# Nanobody design against a bacterial cytidine deaminase

Target, bacterial cytidine deaminase: MDIKKDNAMYMEIALLTSKRSYAKRLKVGCVIVKNHSIISFGWNGMPTGYDNCCEDEVDGKLITKPEVQHAELNAIAKLAQNGYSSEGAKIFITHSPCLHCSLLIQKCGIKEVYYHTTYRSSDGLEFLKKSGIKVEQL

Starting nanobody, numbered sequentially along the chain: QVQLVESGGGLVQSGDSLRLSCTASGRTSSIGGMGWYRQAPGKRRELVADILVGKSPEYADSVKGRFTISRDNTKDTVYLQMNSLKPEDTAVYYCNADQDYGKKNYWGKGTQVTVSS

This is the structural model for those sequences.
């Protein structure tokens, strides 16, 4: 009752959260859960105070601006801003994390990582597994 | 770094088919999208087709129903099957791959496709 249903619900919330992204190329959502409560959420986007457009068009291709922040970073930064600890938490991400975000996730004491869509990179997931963090695709 | 190598271009007649392939090498584990773009002389480079992880393929309106993009993730290769070719399809076709959710982009050197009437 219970853990499986709760995790499915949190992933659905992460998927809903991704719809807040202004990124045209890829919309990513993220939810951090501790003690049966959502303690943070985020989506990929431009920093506060910047225009919301995430892409430039160069040679016919939409290229993501370097200032665009990952959903994971935004969710974790909110914890620091609001004074909440992610030690022992679960994180739900609509797409598998890159290596850089995975390093941050591990450093923040997060113990369980759930993702919906495999982004082709495996470096982040491999690092998390080597670190003893539970990794599961939902 | 990612290197992209295209093959399969050439000179064909209107109505013919060609299949382009593009293989990525180097640090390919983080490639999110692969696709094909084309540039005719004096024109801007334009999207032909692309595949982004987790999304259906996208096509330019001018090639829908004639071109099919597919991707073999085990070989880091993207293909473009071009059927019912027209003189208007004449261009240099470039392979593109991106990393870091589109922040890093790599281009191949291109392969010439020429369709005579």
């Amino acid at each position: 009752m219970d853990i499986k249903k709760d995790n499915a619900m949190y992933m659905e919330i992460a998927l809903l959260t991704s719809k807040r992204s202004y990124a045209k190329r890829l919309k990513v959502g993220c939810v951090i859960v501790k003690n049966h409560s959502i303690i943070s959420f985020g989506w990929n986007g431009m920093p506060t105070g910047y225009d919301n457009c995430c892409e430039d068009e160069v040679d016919g291709k939409l290229i993501t601006k370097p200032e665009v922040q990952h959903a994971e970073l935004n969710a974790i930064a909110k914890l620091a801003q609001n004074g909440y600890s992610s030690e022992g938490a679960k994180i739900f991400i609509t797409h598998s994390p890159c290596l850089h975000c995975s390093l941050l996730i591990q450093k923040c004491g997060i113990k369980e990582v759930y993702y919906h869509t495999t982004y082709r990179s495996s470096d982040g997931l491999e690092f998390l597994k080597k670190s003893g963090i539970k990794v599961e695709q939902l | 770094q990612v290197q992209l190598v295209e093959s399969g271009g050439g000179l064909v007649q209107s109505g013919d088919s060609l299949r382009l392939s593009c293989t990525a090498s180097g640090r390919t584990s983080s490639i999110g999208g692969m696709g094909w773009y084309r540039q005719a002389p004096g024109k801007r480079r334009e999207l032909v087709a692309d595949i982004l992880v987790g999304k259906s393929p996208e096509y330019a309106d001018s090639v829908k129903g004639r071109f099919t993009i597919s991707r073999d993730n085990t070989k880091d290769t993207v293909y473009l099957q071009m059927n019912s070719l027209k003189p208007e399809d004449t261009a240099v076709y470039y392979c593109n791959a991106d990393q870091d959710y589109g922040k890093k982009n790599y281009w191949g050197k291109g392969t010439q496709v020429t369709v005579s009437s």

All structures and binding outcomes here were computed, and no affinity measurement backs them.

Trial 1. S29G removed the side chain of a CDR1 serine that grazed the target's Ser121 and Asp123. With it, the complex was predicted to be tighter, and the variant became the incumbent. Gly29 only brushed Ser121, and the binder's Lys103 stopped packing on target Val68. The contacts did not explain the gain, though glycine may have let the loop settle more easily.

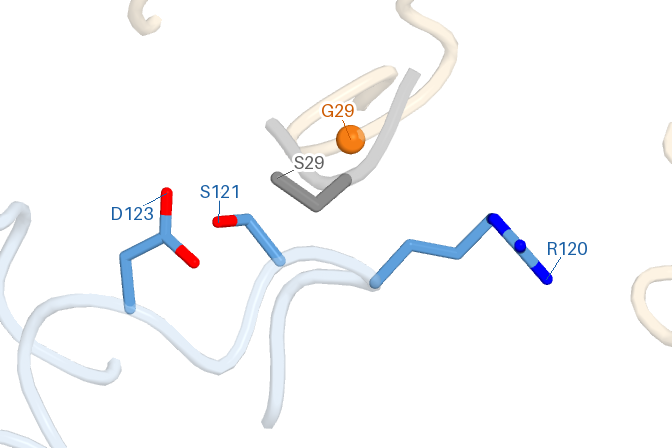
S29G near target Arg120, Ser121 and Asp123, with the old side chain gray, the new one orange and target residues blue. These views use one predicted model apiece and draw its polar contacts as dashes; the text counts only contacts that most of the models share.

Trial 2. Y101W enlarged a CDR3 tyrosine that packed against target Leu26, His70 and Tyr119 and hydrogen-bonded to the backbone of target Ser96. The substitution was predicted to be unfavorable for binding. Tryptophan kept that packing and added target His95, Ser96 and Cys98, but lost the bond to Ser96. The extra bulk apparently did not make up for the missing polar contact.

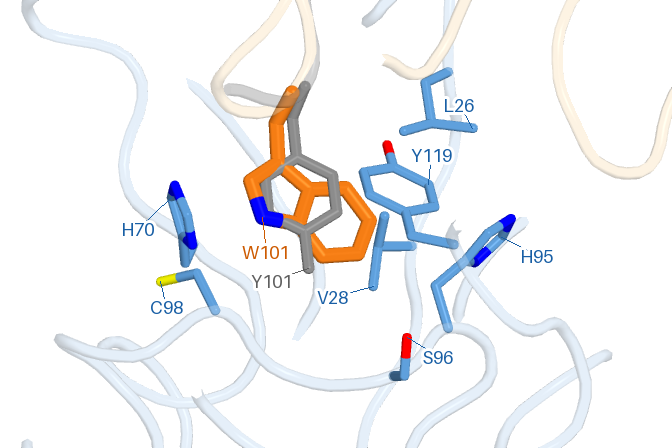
Y101W among target Leu26, His70, His95, Ser96, Cys98 and Tyr119.

Trial 3. N96E+K103T changed two CDR3 residues. Asn96 hydrogen-bonded to target Lys61, while Lys103 lay against target Thr64 and Pro66 and bonded to the backbone of Val68. When the pair was introduced into the incumbent, predicted binding was greatly weakened, and no reliable pose emerged. Threonine probably could not match lysine's reach, but either substitution could have been responsible.

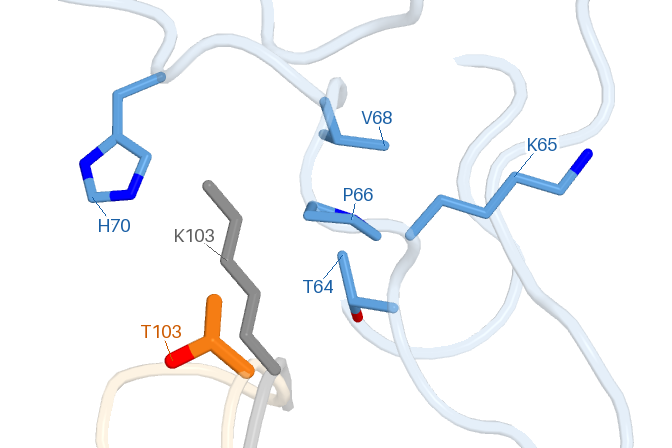
K103T, overlaid on the incumbent's pose, with target Thr64, Pro66 and Val68.

Trial 4. D98E+Q99A lengthened CDR3 Asp98, which formed salt bridges with target Arg25 and Lys61, and trimmed Gln99, which had no stable target contact. The variant was expected to bind more weakly than the incumbent. Glu98 bridged only to Lys61, and Ala99 stayed out of contact. The shorter acid may have been better placed between the two positive charges, although the substitutions were not tested separately.

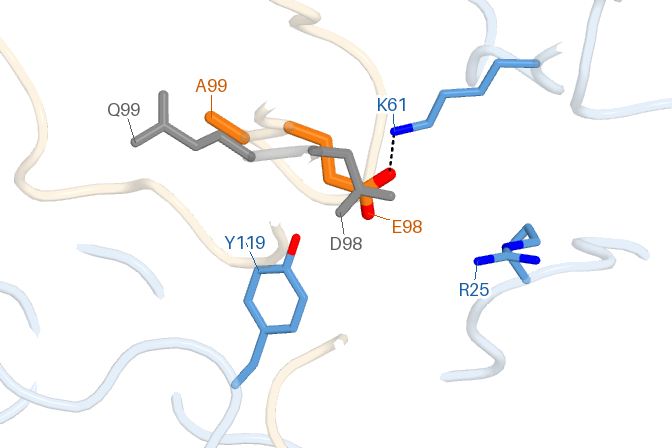
D98E+Q99A with target Arg25, Lys61 and Tyr119.

Trial 5. D100V put a hydrophobic side chain in place of a CDR3 aspartate that made only marginal contact with target His70. The modelled complex was much weaker and had no dependable pose. Asp100 had hydrogen-bonded to His70 in the starting design, so this spot probably called for a polar group. Valine's branching may also have distorted the loop.

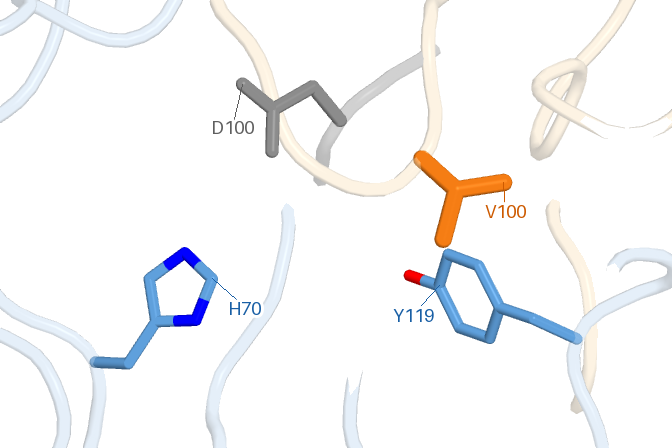
D100V, overlaid on the incumbent's pose, with target His70 and Tyr119.

Trial 6. L52I+Y101Q altered CDR2 Leu52, which rested on target Arg25 and Leu26, and Tyr101, which sat against target Leu26, His70 and Tyr119. The pair was predicted to be strongly favorable for binding and was carried forward. Ile52 packed on Arg25 alone. Gln101 kept Leu26, His70 and the main-chain bond to target Thr64, but gave up Tyr119 and target Ser96. Elsewhere, binder Asp100 hydrogen-bonded to His70, binder Lys55 bonded to the Arg25 backbone, and binder Arg44 formed a salt bridge with target Glu57. A slimmer residue at 101 may have let the loops seat better, though neither substitution was tried alone.

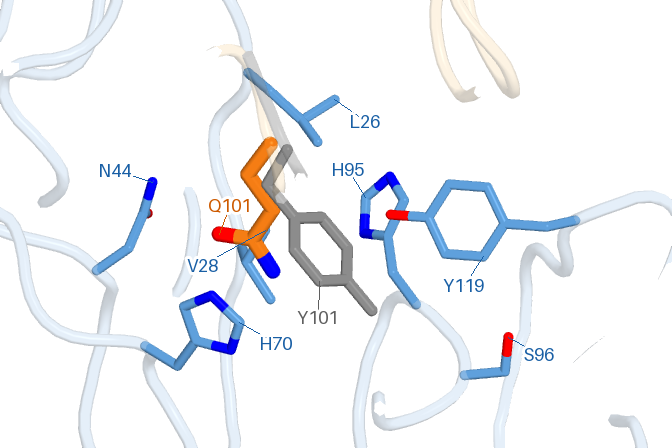
Y101Q among target Leu26, Val28, Asn44, His70 and Tyr119.

Trial 7. K55L replaced the CDR2 lysine that hydrogen-bonded to the backbone of target Arg25. In the incumbent, it sharply weakened computed binding and left the pose uncertain. Leucine has no side-chain donor, so losing that bond was a likely cause.

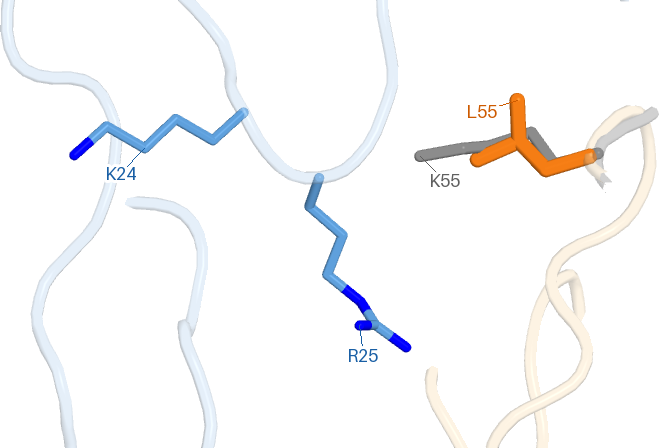
K55L, overlaid on the incumbent's pose, with target Lys24 and Arg25.

Trial 8. S30T added a methyl group to a CDR1 serine in light contact with target Tyr119 and Ser121. The variant was expected to bind far more weakly than the incumbent. Thr30 packed on Tyr119, but binder Gly29 lost its main-chain bond to Ser121 and binder Val53 left target Thr117. The added bulk seemed to push CDR1 out of position.

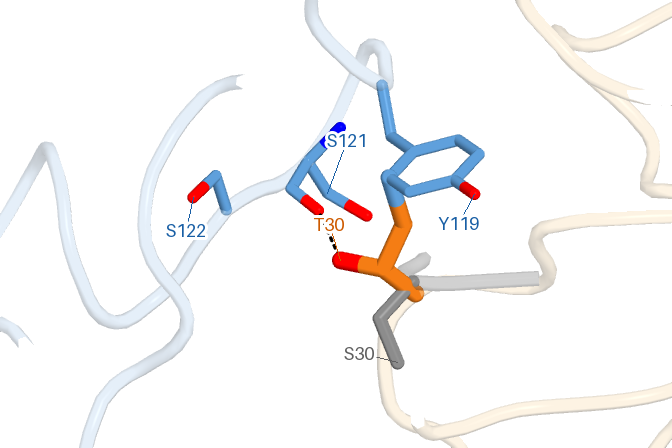
S30T beside target Tyr119, Ser121 and Ser122.

Trial 9. G102R placed a long, charged side chain on the CDR3 glycine whose backbone hydrogen-bonded to that of target Thr64. The complex was predicted to be much weaker, with no trustworthy pose. Such close backbone pairing probably left little room for arginine, and nearby target Arg25 could have repelled it.

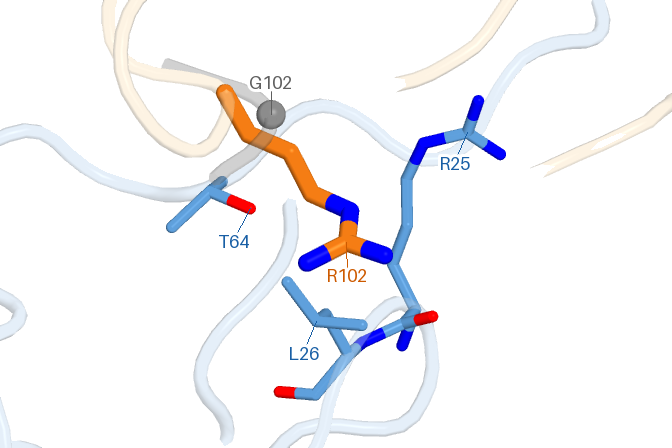
G102R, overlaid on the incumbent's pose, with target Arg25, Leu26 and Thr64.

Trial 10. I52Y introduced an aromatic ring where the binder's isoleucine packed on target Arg25. It was computed to be highly unfavorable for binding. Tyr52 retained the packing and hydrogen-bonded to Arg25 and target Lys61. However, framework Tyr37 and Arg45 lost their packing on target Gly60 and Asp59, respectively, and binder Gly29 lost its bond to target Ser121. The ring may have gained its local bonds by shifting the wider interface.

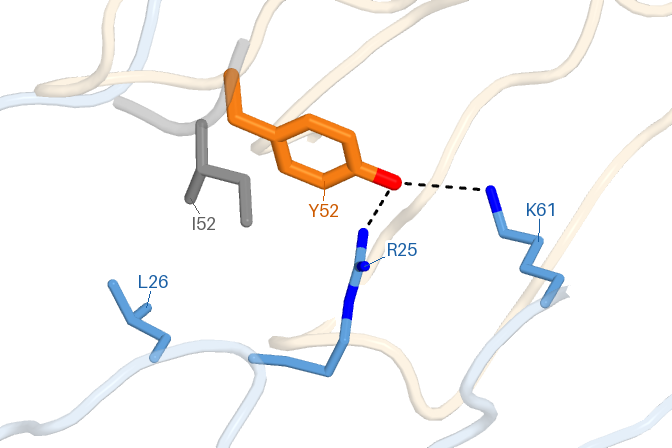
I52Y with target Arg25, Leu26 and Lys61.

Trial 11. N96T changed only the CDR3 asparagine that packed against and hydrogen-bonded to target Lys61. With threonine in the incumbent, predicted binding fell steeply and the binder could not be placed reliably. The shorter, branched side chain probably could not reproduce the amide's contact with the lysine.

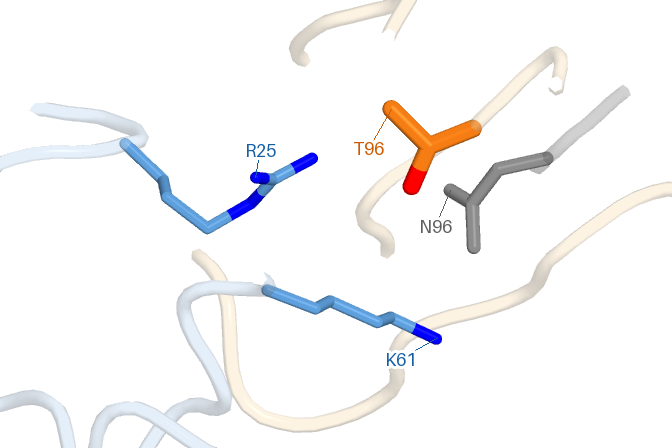
N96T with target Arg25 and Lys61.

Trial 12. D50G removed the CDR2 carboxylate that formed a salt bridge with target Arg25. The variant was expected to bind much more weakly than the incumbent, and its pose was unresolved. Arg25 would have lost one of its two acidic partners, and glycine may also have loosened the binder's strand.

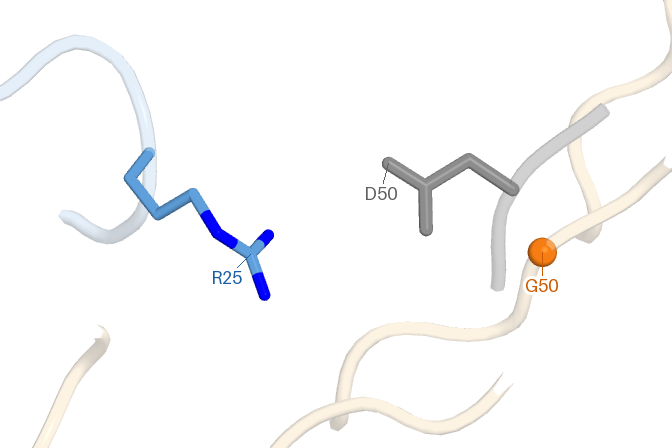
D50G beside target Arg25.

Trial 13. T28D+K103V changed CDR1 Thr28, which hydrogen-bonded to target Arg120, and Lys103, which lay along target Thr64, Pro66 and Val68 and bonded to the backbones of the latter two. The predicted complex was far weaker and lacked a credible pose. Valine could supply neither lysine's length nor its amine, a plausible cause, but Asp28 may have contributed too.

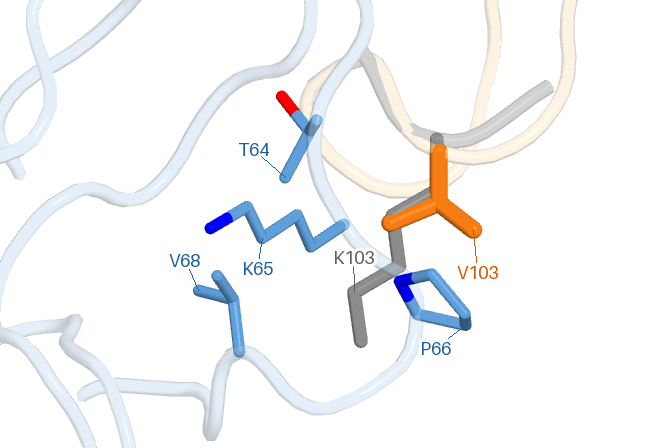
K103V with target Thr64, Lys65, Pro66 and Val68.

Trial 14. D98Y+D100Q neutralized two CDR3 acids: Asp98, which bridged target Arg25 and Lys61, and Asp100, which hydrogen-bonded to target His70. The pair was predicted to be very unfavorable for binding, and no convincing pose was found. Losing negative charge against this basic surface was a likely reason, though the two effects could not be separated.

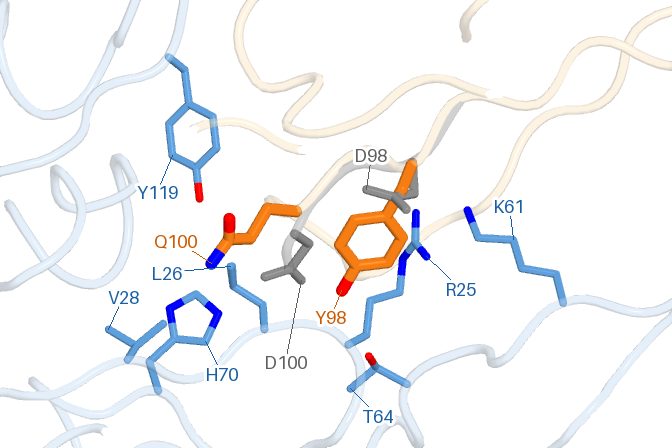
D98Y+D100Q, overlaid on the incumbent's pose, with target Arg25, Lys61, His70 and Tyr119.

Trial 15. Q101I swapped in a branched hydrophobe for the binder glutamine that packed on target Leu26 and His70 and made a main-chain bond to Thr64. Introduced into the incumbent, it greatly weakened modelled binding. Ile101 instead contacted target Arg25 and Tyr119, while binder Asp100 lost its bond to His70 and binder Lys103 its bond to target Pro66. Branching close to the backbone may have rearranged CDR3.

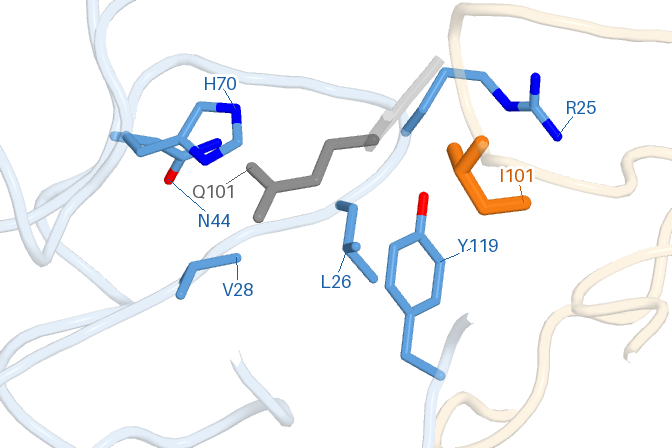
Q101I among target Arg25, Leu26, His70 and Tyr119.

Trial 16. G29S+Q101Y restored two starting residues. Binder Gly29 had been making main-chain bonds to target Arg120 and Ser121, and Gln101 lay against target Leu26 and His70. The variant was expected to bind far more weakly than the incumbent. Ser29 merely grazed target Ser121 and Asp123, while Tyr101 regained its contacts with target Tyr119 and Ser96. Since Ile52 was still present, it appeared insufficient by itself to give the incumbent's advantage.

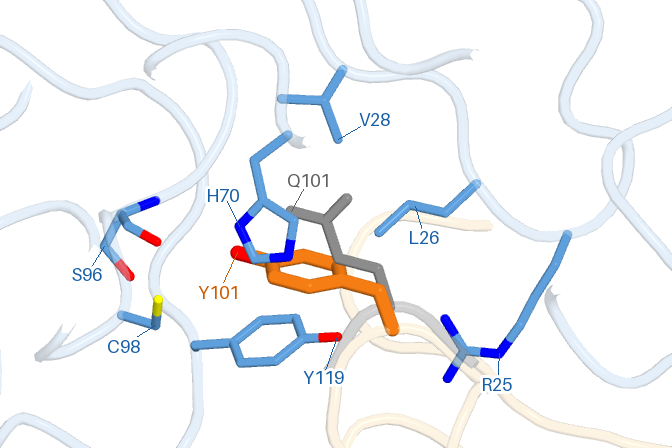
Q101Y among target Leu26, His70, Ser96 and Tyr119.

Trial 17. I51W enlarged a CDR2 residue that had no lasting contact with the target. The complex was predicted to be tighter, and this variant became the incumbent. Trp51 also stayed clear of the target, and the salt bridge from binder Arg44 to target Glu57 disappeared. The contacts offered no explanation, though an indirect effect on CDR2 shape was possible.

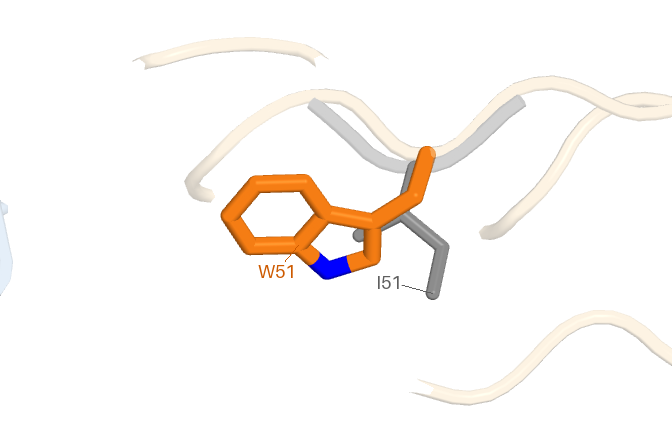
I51W, with no target residue close enough to be drawn.

Trial 18. R27P replaced a CDR1 arginine that only skimmed target Asp123. It was predicted to be essentially neutral for binding and was not kept. Pro27 made no consistent target contact, suggesting that the arginine had contributed little.

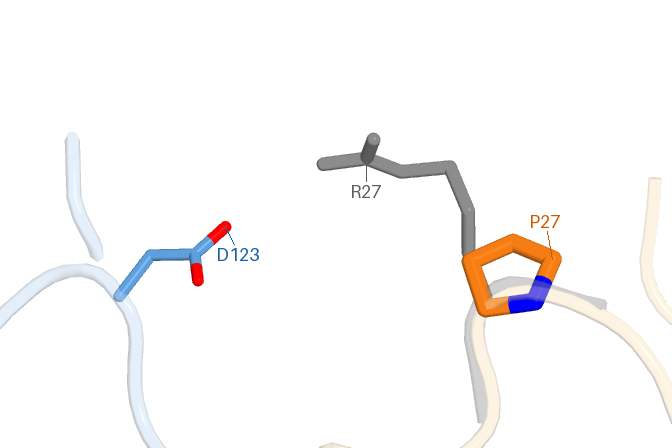
R27P near target Asp123.

The best design was that of trial 17, carrying S29G+I51W+L52I+Y101Q. It had a confidently modelled interface and was predicted to bind far better than the starting nanobody.

Final sequence: QVQLVESGGGLVQSGDSLRLSCTASGRTGSIGGMGWYRQAPGKRRELVADWIVGKSPEYADSVKGRFTISRDNTKDTVYLQMNSLKPEDTAVYYCNADQDQGKKNYWGKGTQVTVSS

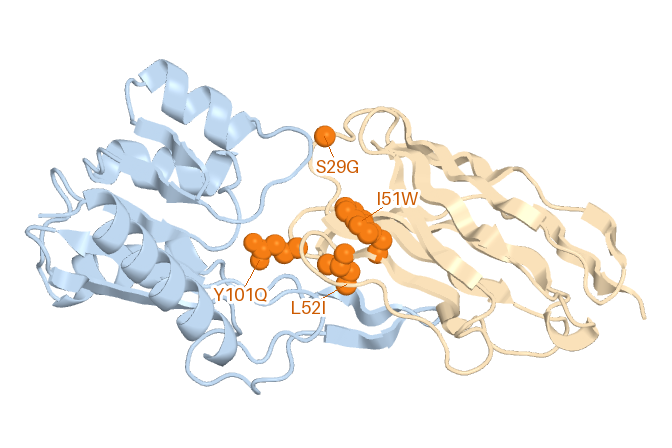
The final complex, with the target pale blue, the binder pale orange and side chains that differ from the start shown as orange spheres.

Against this target, the predictions favored polar and acidic partners for its Arg25 and Lys61. Binder Asp50 paired with Arg25, Asp98 bridged both, Asn96 bonded to Lys61, and Lys55 bonded to the Arg25 backbone. A medium aliphatic residue at binder position 52 packed on Arg25, while binder Tyr37, Asn105 and Trp107 surrounded Lys61. Further along CDR3, the models favored aspartate at 100 for target His70, a slim, polar glutamine at 101, glycine at 102 for backbone pairing with target Thr64, and a long lysine at 103 reaching target Pro66 and Val68. Around target Arg120 and Ser121, they favored small residues at binder positions 29 and 30, with Thr28 and Asp76 engaging the arginine. Tryptophan at 51 was also preferred, for reasons the contacts did not reveal.

The predictions argued against removing these acids or hydrogen-bond donors, adding bulk at binder positions 30, 52 or 102, and putting tryptophan or isoleucine at 101. Extra contacts at one residue repeatedly came with weaker predicted binding when existing polar bonds were lost.